Mutating a minibinder against a cyanobacterial PIN domain protein

The target is a PIN domain-containing protein from Cyanophyceae.

Target sequence: MNPVFVDTFYWIALANPRDAWHVRTQEIHKSLMQTKLITTDEVLTEFVNYFSTAGRYTRSGIYQLAQSILQNDRVQVIPQTRESFLGGLTLYSQRFDKGYSLTDCISMQTMSQLEIIGGY

Starting minibinder: NMTKAELMQVYFFLSMNEIIYGILQEFLKIFQNILKNATDDDEEIADLKDFIKGLEGRVKTAKDTVEYLEKLKKKGDAEAAAEAAAN

Predicted starting complex, target first:
């Protein structure tokens, strides 16, 4: 099973009808017969936080969506670790020339540790 | 006729869109259940209904995409089988 990394914008685009981001990959490996989505605790945190100002029913639904994602066997959520945070922070300090968020850097560090080549 | 590479792309996109469709169906079910059990009649219910309407549209799009990719896969599988039989 070949992993595909999924970032915060993908989850927001799936859940929020007012935001229409395309989730695309430009690279397809011939060996991909089944797909598993990879994301992180940090990405899910940003996803849930995006709806912090929504009404109580929407916020309750987003909580349940987050739980559904955690329980989906086609999705792997990589736990937050001290190592992922510090590694991300180090990459952040090395790439001031880029517009990467800390979450982007943690995601890149996580993908590197798992040898994941591309993402959504 | 589809090439092998094109057919493998169809397999990949079908697998990915089946996951997306399943996730969106679960999202819609969650919000529909919240609406069904909502006890207040206020603006939060109206916002929830708008959210559900958007999710319904996304579910329909995902379903249509899966159906299209299933047709392409069926066509590509048949073409590959016919080509193999000709050799």

Every structure and binding outcome described here comes from computation, and none has been measured.

The first mutant, R58F, comes out behind the starting design in the prediction. From the binder's second helix, R58 hydrogen bonds to the backbone of target N16 and rests against P17. Phenylalanine cannot make that bond, which may explain the loss, although the mutant's position on the target is uncertain.

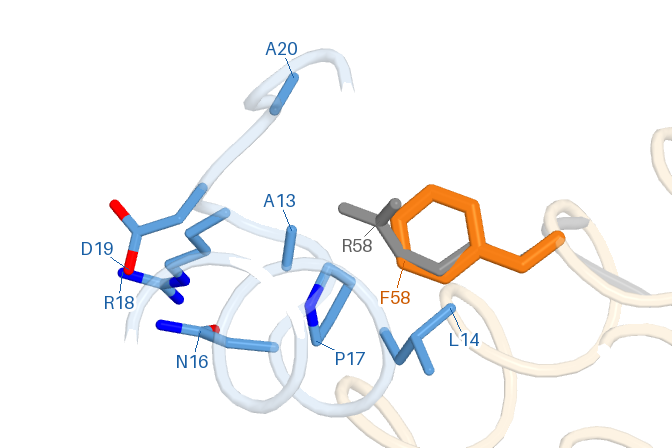
R58F laid onto the earlier design's pose near target N16 and P17, with the old side chain in gray, the new one in orange and target residues in blue. The close-ups each come from a single predicted structure, whose polar contacts are dashed; the description keeps to bonds found in a majority of the models.

With M8A and I19E in the first helix, predicted affinity decreases sharply. Binder M8 touches target K30, while I19 sits against target T35, L37 and R74. The new contacts cannot be modelled reliably. Burying a charge beside L37 could be costly even with an arginine nearby, but shortening M8 may contribute too.

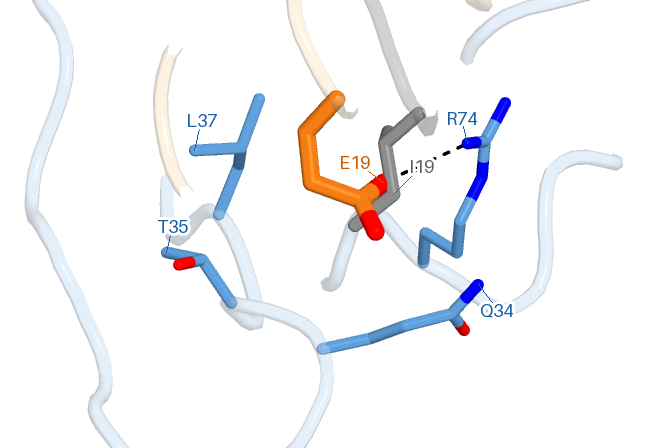
I19E beside target T35, L37 and R74.

Pairing A5L with F31Y gives a predicted loss. Both are in the first helix, where A5 has no consistent partner and F31 nestles among target T58, G61, I62 and L65. Tyrosine's hydroxyl may fit poorly in that largely nonpolar spot, though there is no dependable complex to check and A5L is not ruled out.

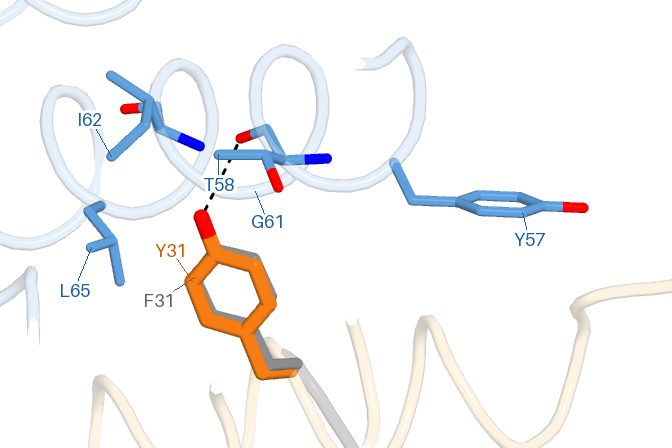
F31Y among target T58, G61, I62 and L65.

Predicted affinity also decreases with I19V and R58I. Valine shortens the side chain that meets target T35, L37 and R74, and isoleucine cannot reproduce arginine's hydrogen bond to the target's N16 backbone. Either could matter, and how this mutant would dock is unclear.

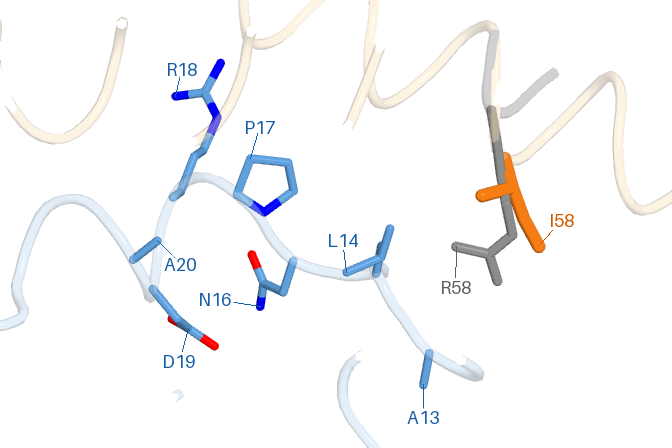
R58I next to the target loop containing N16 and P17.

The mutant carrying L24A and G54S falls behind in the prediction. L24, in the first helix, leans on target L14, while G54, in the second, only grazes target P17. Losing the hydrophobic contact between the leucines is a plausible cause, but the placement is unreliable and the serine's effect cannot be separated.

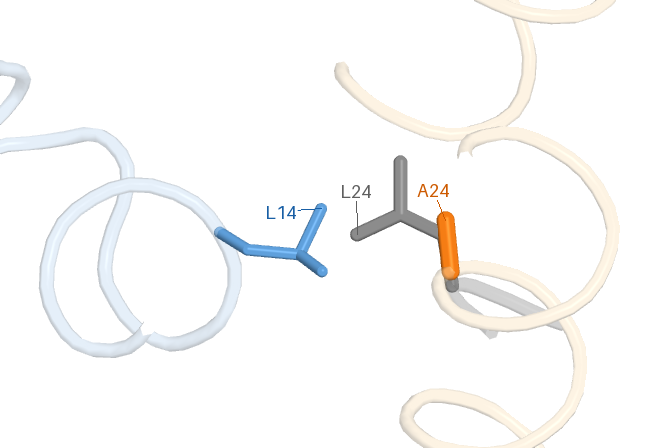
L24A opposite target L14.

F13L and I23V together bring a predicted loss. In the first helix, F13 brushes target Y120 and I23 lies against target W11. Both replacements are smaller hydrophobic residues, so they may fall short of their partners. No trustworthy arrangement of the complex is available to confirm this.

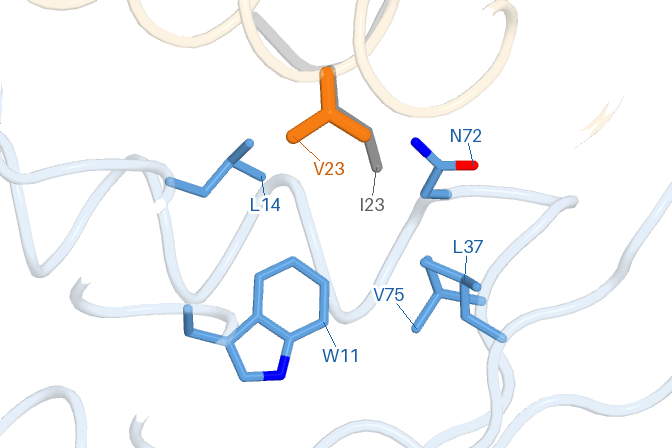
I23V near target W11, L14 and L37.

On its own, I34N decreases predicted affinity. Binder I34, late in the first helix, is one of several residues gathered around target Y57. The asparagine's contacts are unresolved, but a polar amide is probably a poorer cover for that aromatic ring than isoleucine.

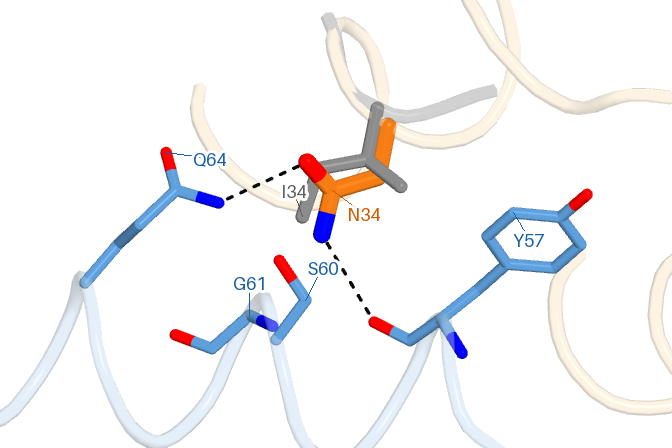
I34N with target Y57, S60, G61 and Q64.

Combining D40F with L48Y produces a large predicted loss. D40, in the loop joining the first two helices, just reaches target Y57, and L48 presses on the same tyrosine from the second helix. The added rings might crowd this area, although the mutant cannot be placed with confidence and neither mutation can be singled out.

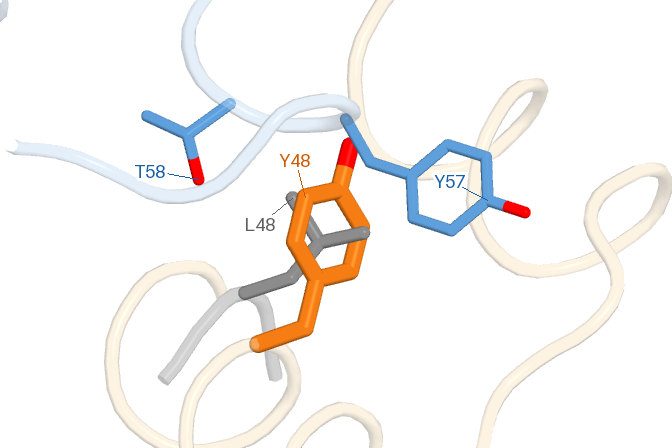
L48Y beside target Y57 and T58.

I20Y leaves predicted affinity about the same. This first-helix position keeps its contact with target Y10, and the tyrosine also reaches L14. Other contacts shift both ways: binder S15 gains a hydrogen bond to target R74, for example, while binder F27 loses target I69. The changes may cancel, and the mutation is not kept.

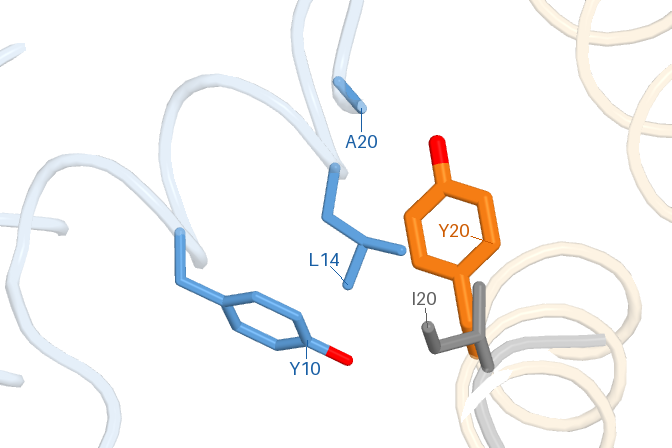
I20Y with target Y10, L14 and A20.

E44Y with F51I, both in the second helix, comes out behind in the prediction. Binder E44 lies along target G55, R56 and Y57, forming a salt bridge with R56 and a hydrogen bond to its backbone. Binder F51 meets the target's own F51 and T58. The new geometry is uncertain, but removing the negative charge, the ring at position 51, or both could account for the result.

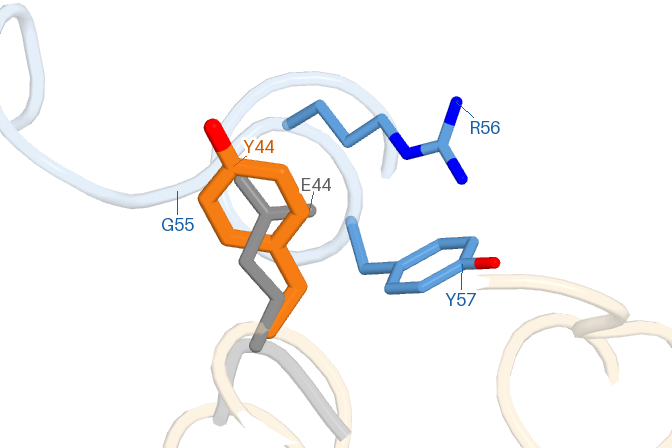
E44Y laid onto the earlier design's pose beside target G55, R56 and Y57.

N1G and F27L finish level with the best design so far in the prediction. Binder position 1 has no stable target contact in either form. In the first helix, F27 touches target L14, L65 and I69, whereas leucine touches A15 and L65. With other contacts gained and lost around it, a smaller hydrophobic residue seems tolerable here. Neither mutation is carried forward.

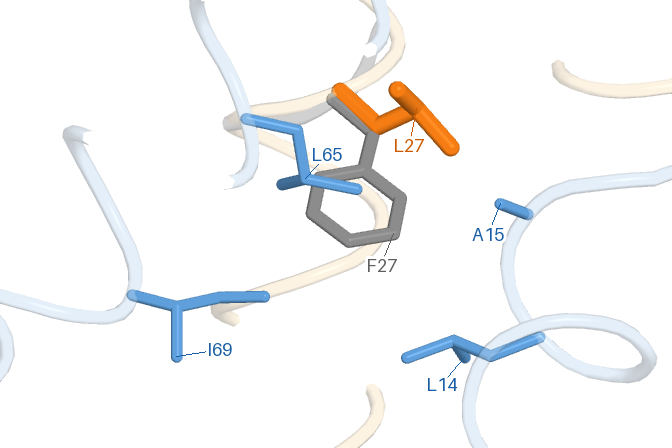
F27L among target L14, A15, L65 and I69.

Predicted affinity decreases steeply for I30H plus D50Y. I30, in the first helix, sits against target Q64 and L65, while D50, in the second, has no regular partner. The more polar histidine may suit L65 poorly, but without a reliable complex the contacts do not explain the size of the drop.

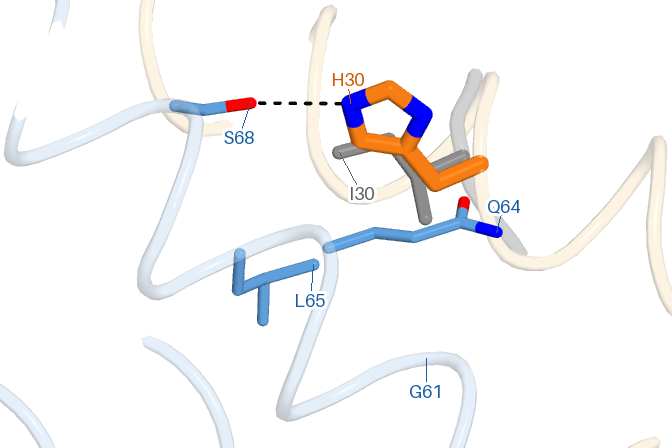
I30H near target G61, Q64, L65 and S68.

D40T and I45V make essentially no difference to predicted affinity. The loop threonine hydrogen bonds to target Y57, which aspartate only skimmed, and valine in the second helix preserves isoleucine's contact with that ring. The new bond may be worth little, or the smaller valine may offset it. The starting design stays in place.

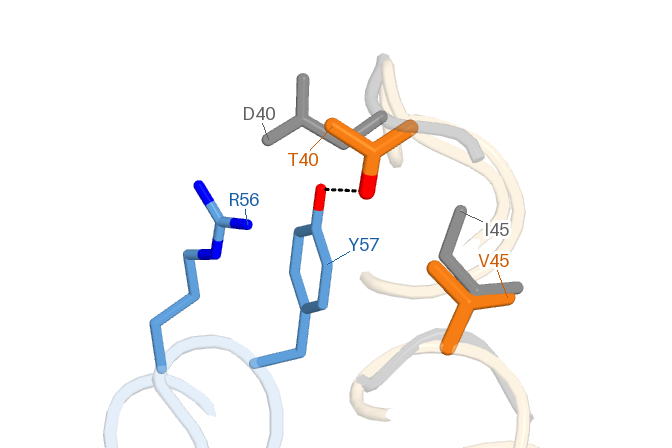
D40T and I45V beside target R56 and Y57.

D40L alone causes a large predicted loss and leaves the binder's placement in doubt. Aspartate's faint contact with target Y57 hardly accounts for this. Since the mutant containing threonine holds level and the one containing phenylalanine falls far behind, this loop position may be unable to accommodate a bulky hydrophobic side chain.

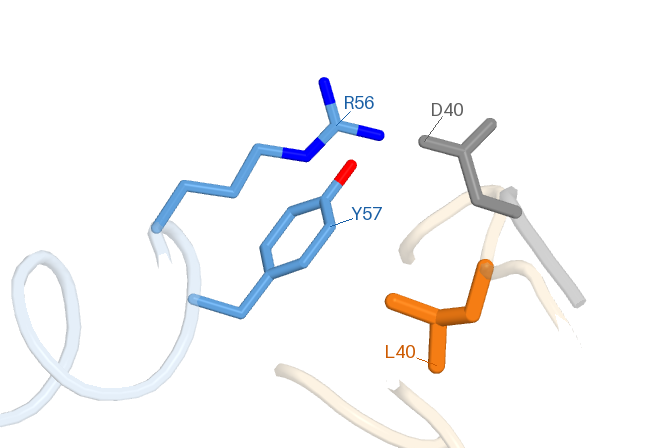
D40L beside target R56 and Y57.

The first-helix pair S15D and I34S trails in the prediction. Binder S15 hydrogen bonds to the backbone of target T35, and binder I34 covers target Y57. Aspartate lacks serine's hydroxyl donor, while serine at 34, like asparagine earlier, gives up hydrophobic surface. Both are possible causes, as the new contacts are unknown.

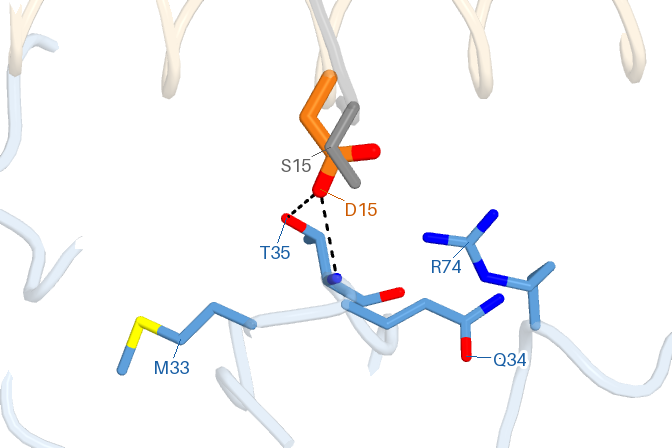
S15D near target Q34, T35 and R74.

With M16F, predicted affinity increases. In the first helix, methionine touches target Y120, and phenylalanine keeps that contact while adding Y10 and L37. The broad, rigid ring probably fills this hydrophobic patch more completely. Elsewhere, binder F13 settles against target T25 and binder F31 loses target T58. This mutant becomes the best design so far.

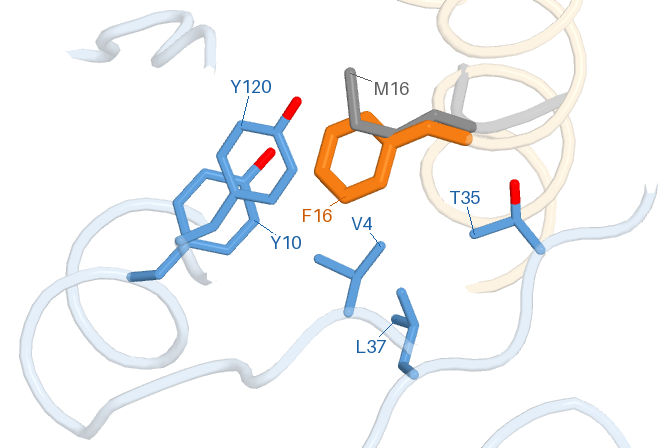
M16F among target Y10, L37 and Y120.

Adding F13E and T65E to that design yields a predicted gain. Binder position 13 trades its contact with target T25 for glancing ones with R24, T25, Q26 and Y120. In the second helix, T65 has no lasting contact, but E65 reaches target V23. Binder Q9 also gains a hydrogen bond to the target's Q26 backbone and a contact with I28, and binder M8 meets target L32. Glutamates may suit the neighborhood of the positively charged R24, though neither is tested alone. Both are carried forward.

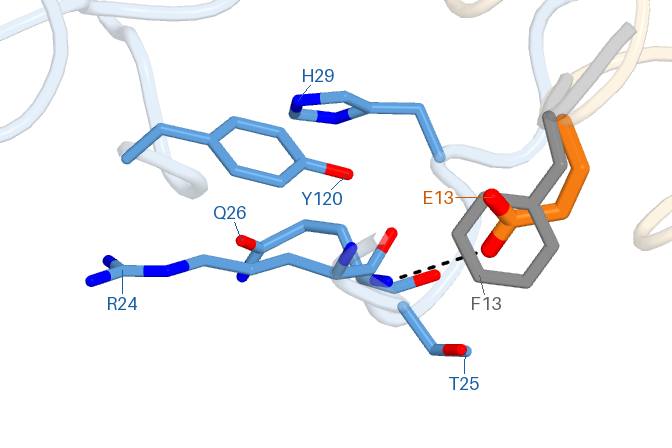
F13E near target R24, T25, Q26 and Y120.

F31M and D40G, added next, come out ahead of the best design so far in the prediction. In the first helix, F31 touches target G61 and L65, and methionine retains only G61. In the loop, D40 has no steady contact at this stage, whereas glycine hydrogen bonds to target Y57 through its backbone. Farther away, binder Q9 and F12 pick up target H29, while some hydrophobic contacts lapse, including binder I30 with target L65. Glycine may let the loop bend toward Y57, and flexible methionine may ease the helix into place, but their contributions cannot be separated. Both are kept.

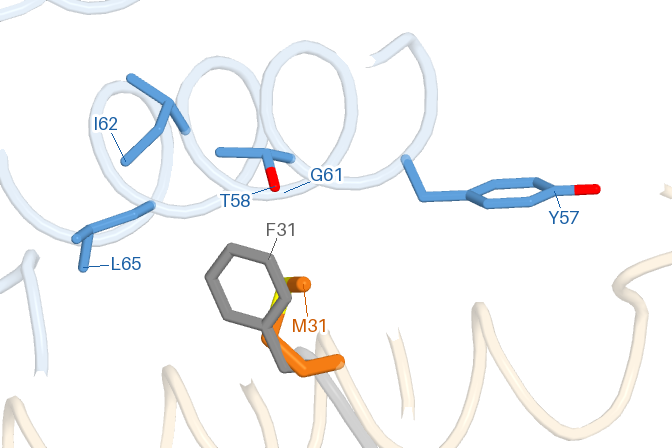
F31M with target T58, G61, I62 and L65.

The best design overall carries F13E, M16F, F31M, D40G and T65E. It comes out far ahead of the start in the prediction, and its interface is modelled with confidence.

Final sequence: NMTKAELMQVYFELSFNEIIYGILQEFLKIMQNILKNATGDDEEIADLKDFIKGLEGRVKTAKDEVEYLEKLKKKGDAEAAAEAAAN

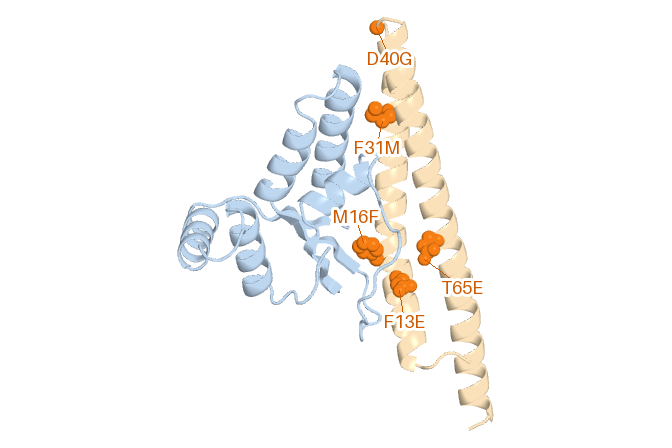
The whole final complex, with the target in pale blue, the binder in pale orange and side chains that differ from the start as orange spheres.

Against this target, the predictions favor a long helix with a hydrophobic face. The clearest gain is phenylalanine at binder position 16, spanning target Y10, L37 and Y120. Along the same face, binder F12 meets target V4, and binder I19, I23 and L24 meet target L37, W11 and L14 respectively, with binder I30 against target G61 and Q64. Mutants that shrink 19, 23 or 24, or make 19 or 30 more polar, fall behind, though each carries a second mutation. There appears to be room for tyrosine at 20 and leucine at 27. At 31, methionine belongs to a favored pair and tyrosine to a disfavored one.

Around target Y57, the predictions favor hydrophobic side chains at binder 34 and 48, plus a loop that offers backbone hydrogen bonds from T39 and G40. They argue against polar replacements for I34, possibly against tyrosine at 48, and most strongly against a bulky hydrophobic residue at 40.

At the edges, the favored design uses polar side chains that match their partners. Binder Q9, S15 and R58 hydrogen bond to the target's backbone, and binder E44, D50 and E65 form salt bridges with target R56, R18 and R24 respectively. The predictions favor keeping those acids opposite the target's arginines, and keeping arginine at 58, where both mutants with a hydrophobic replacement come out behind.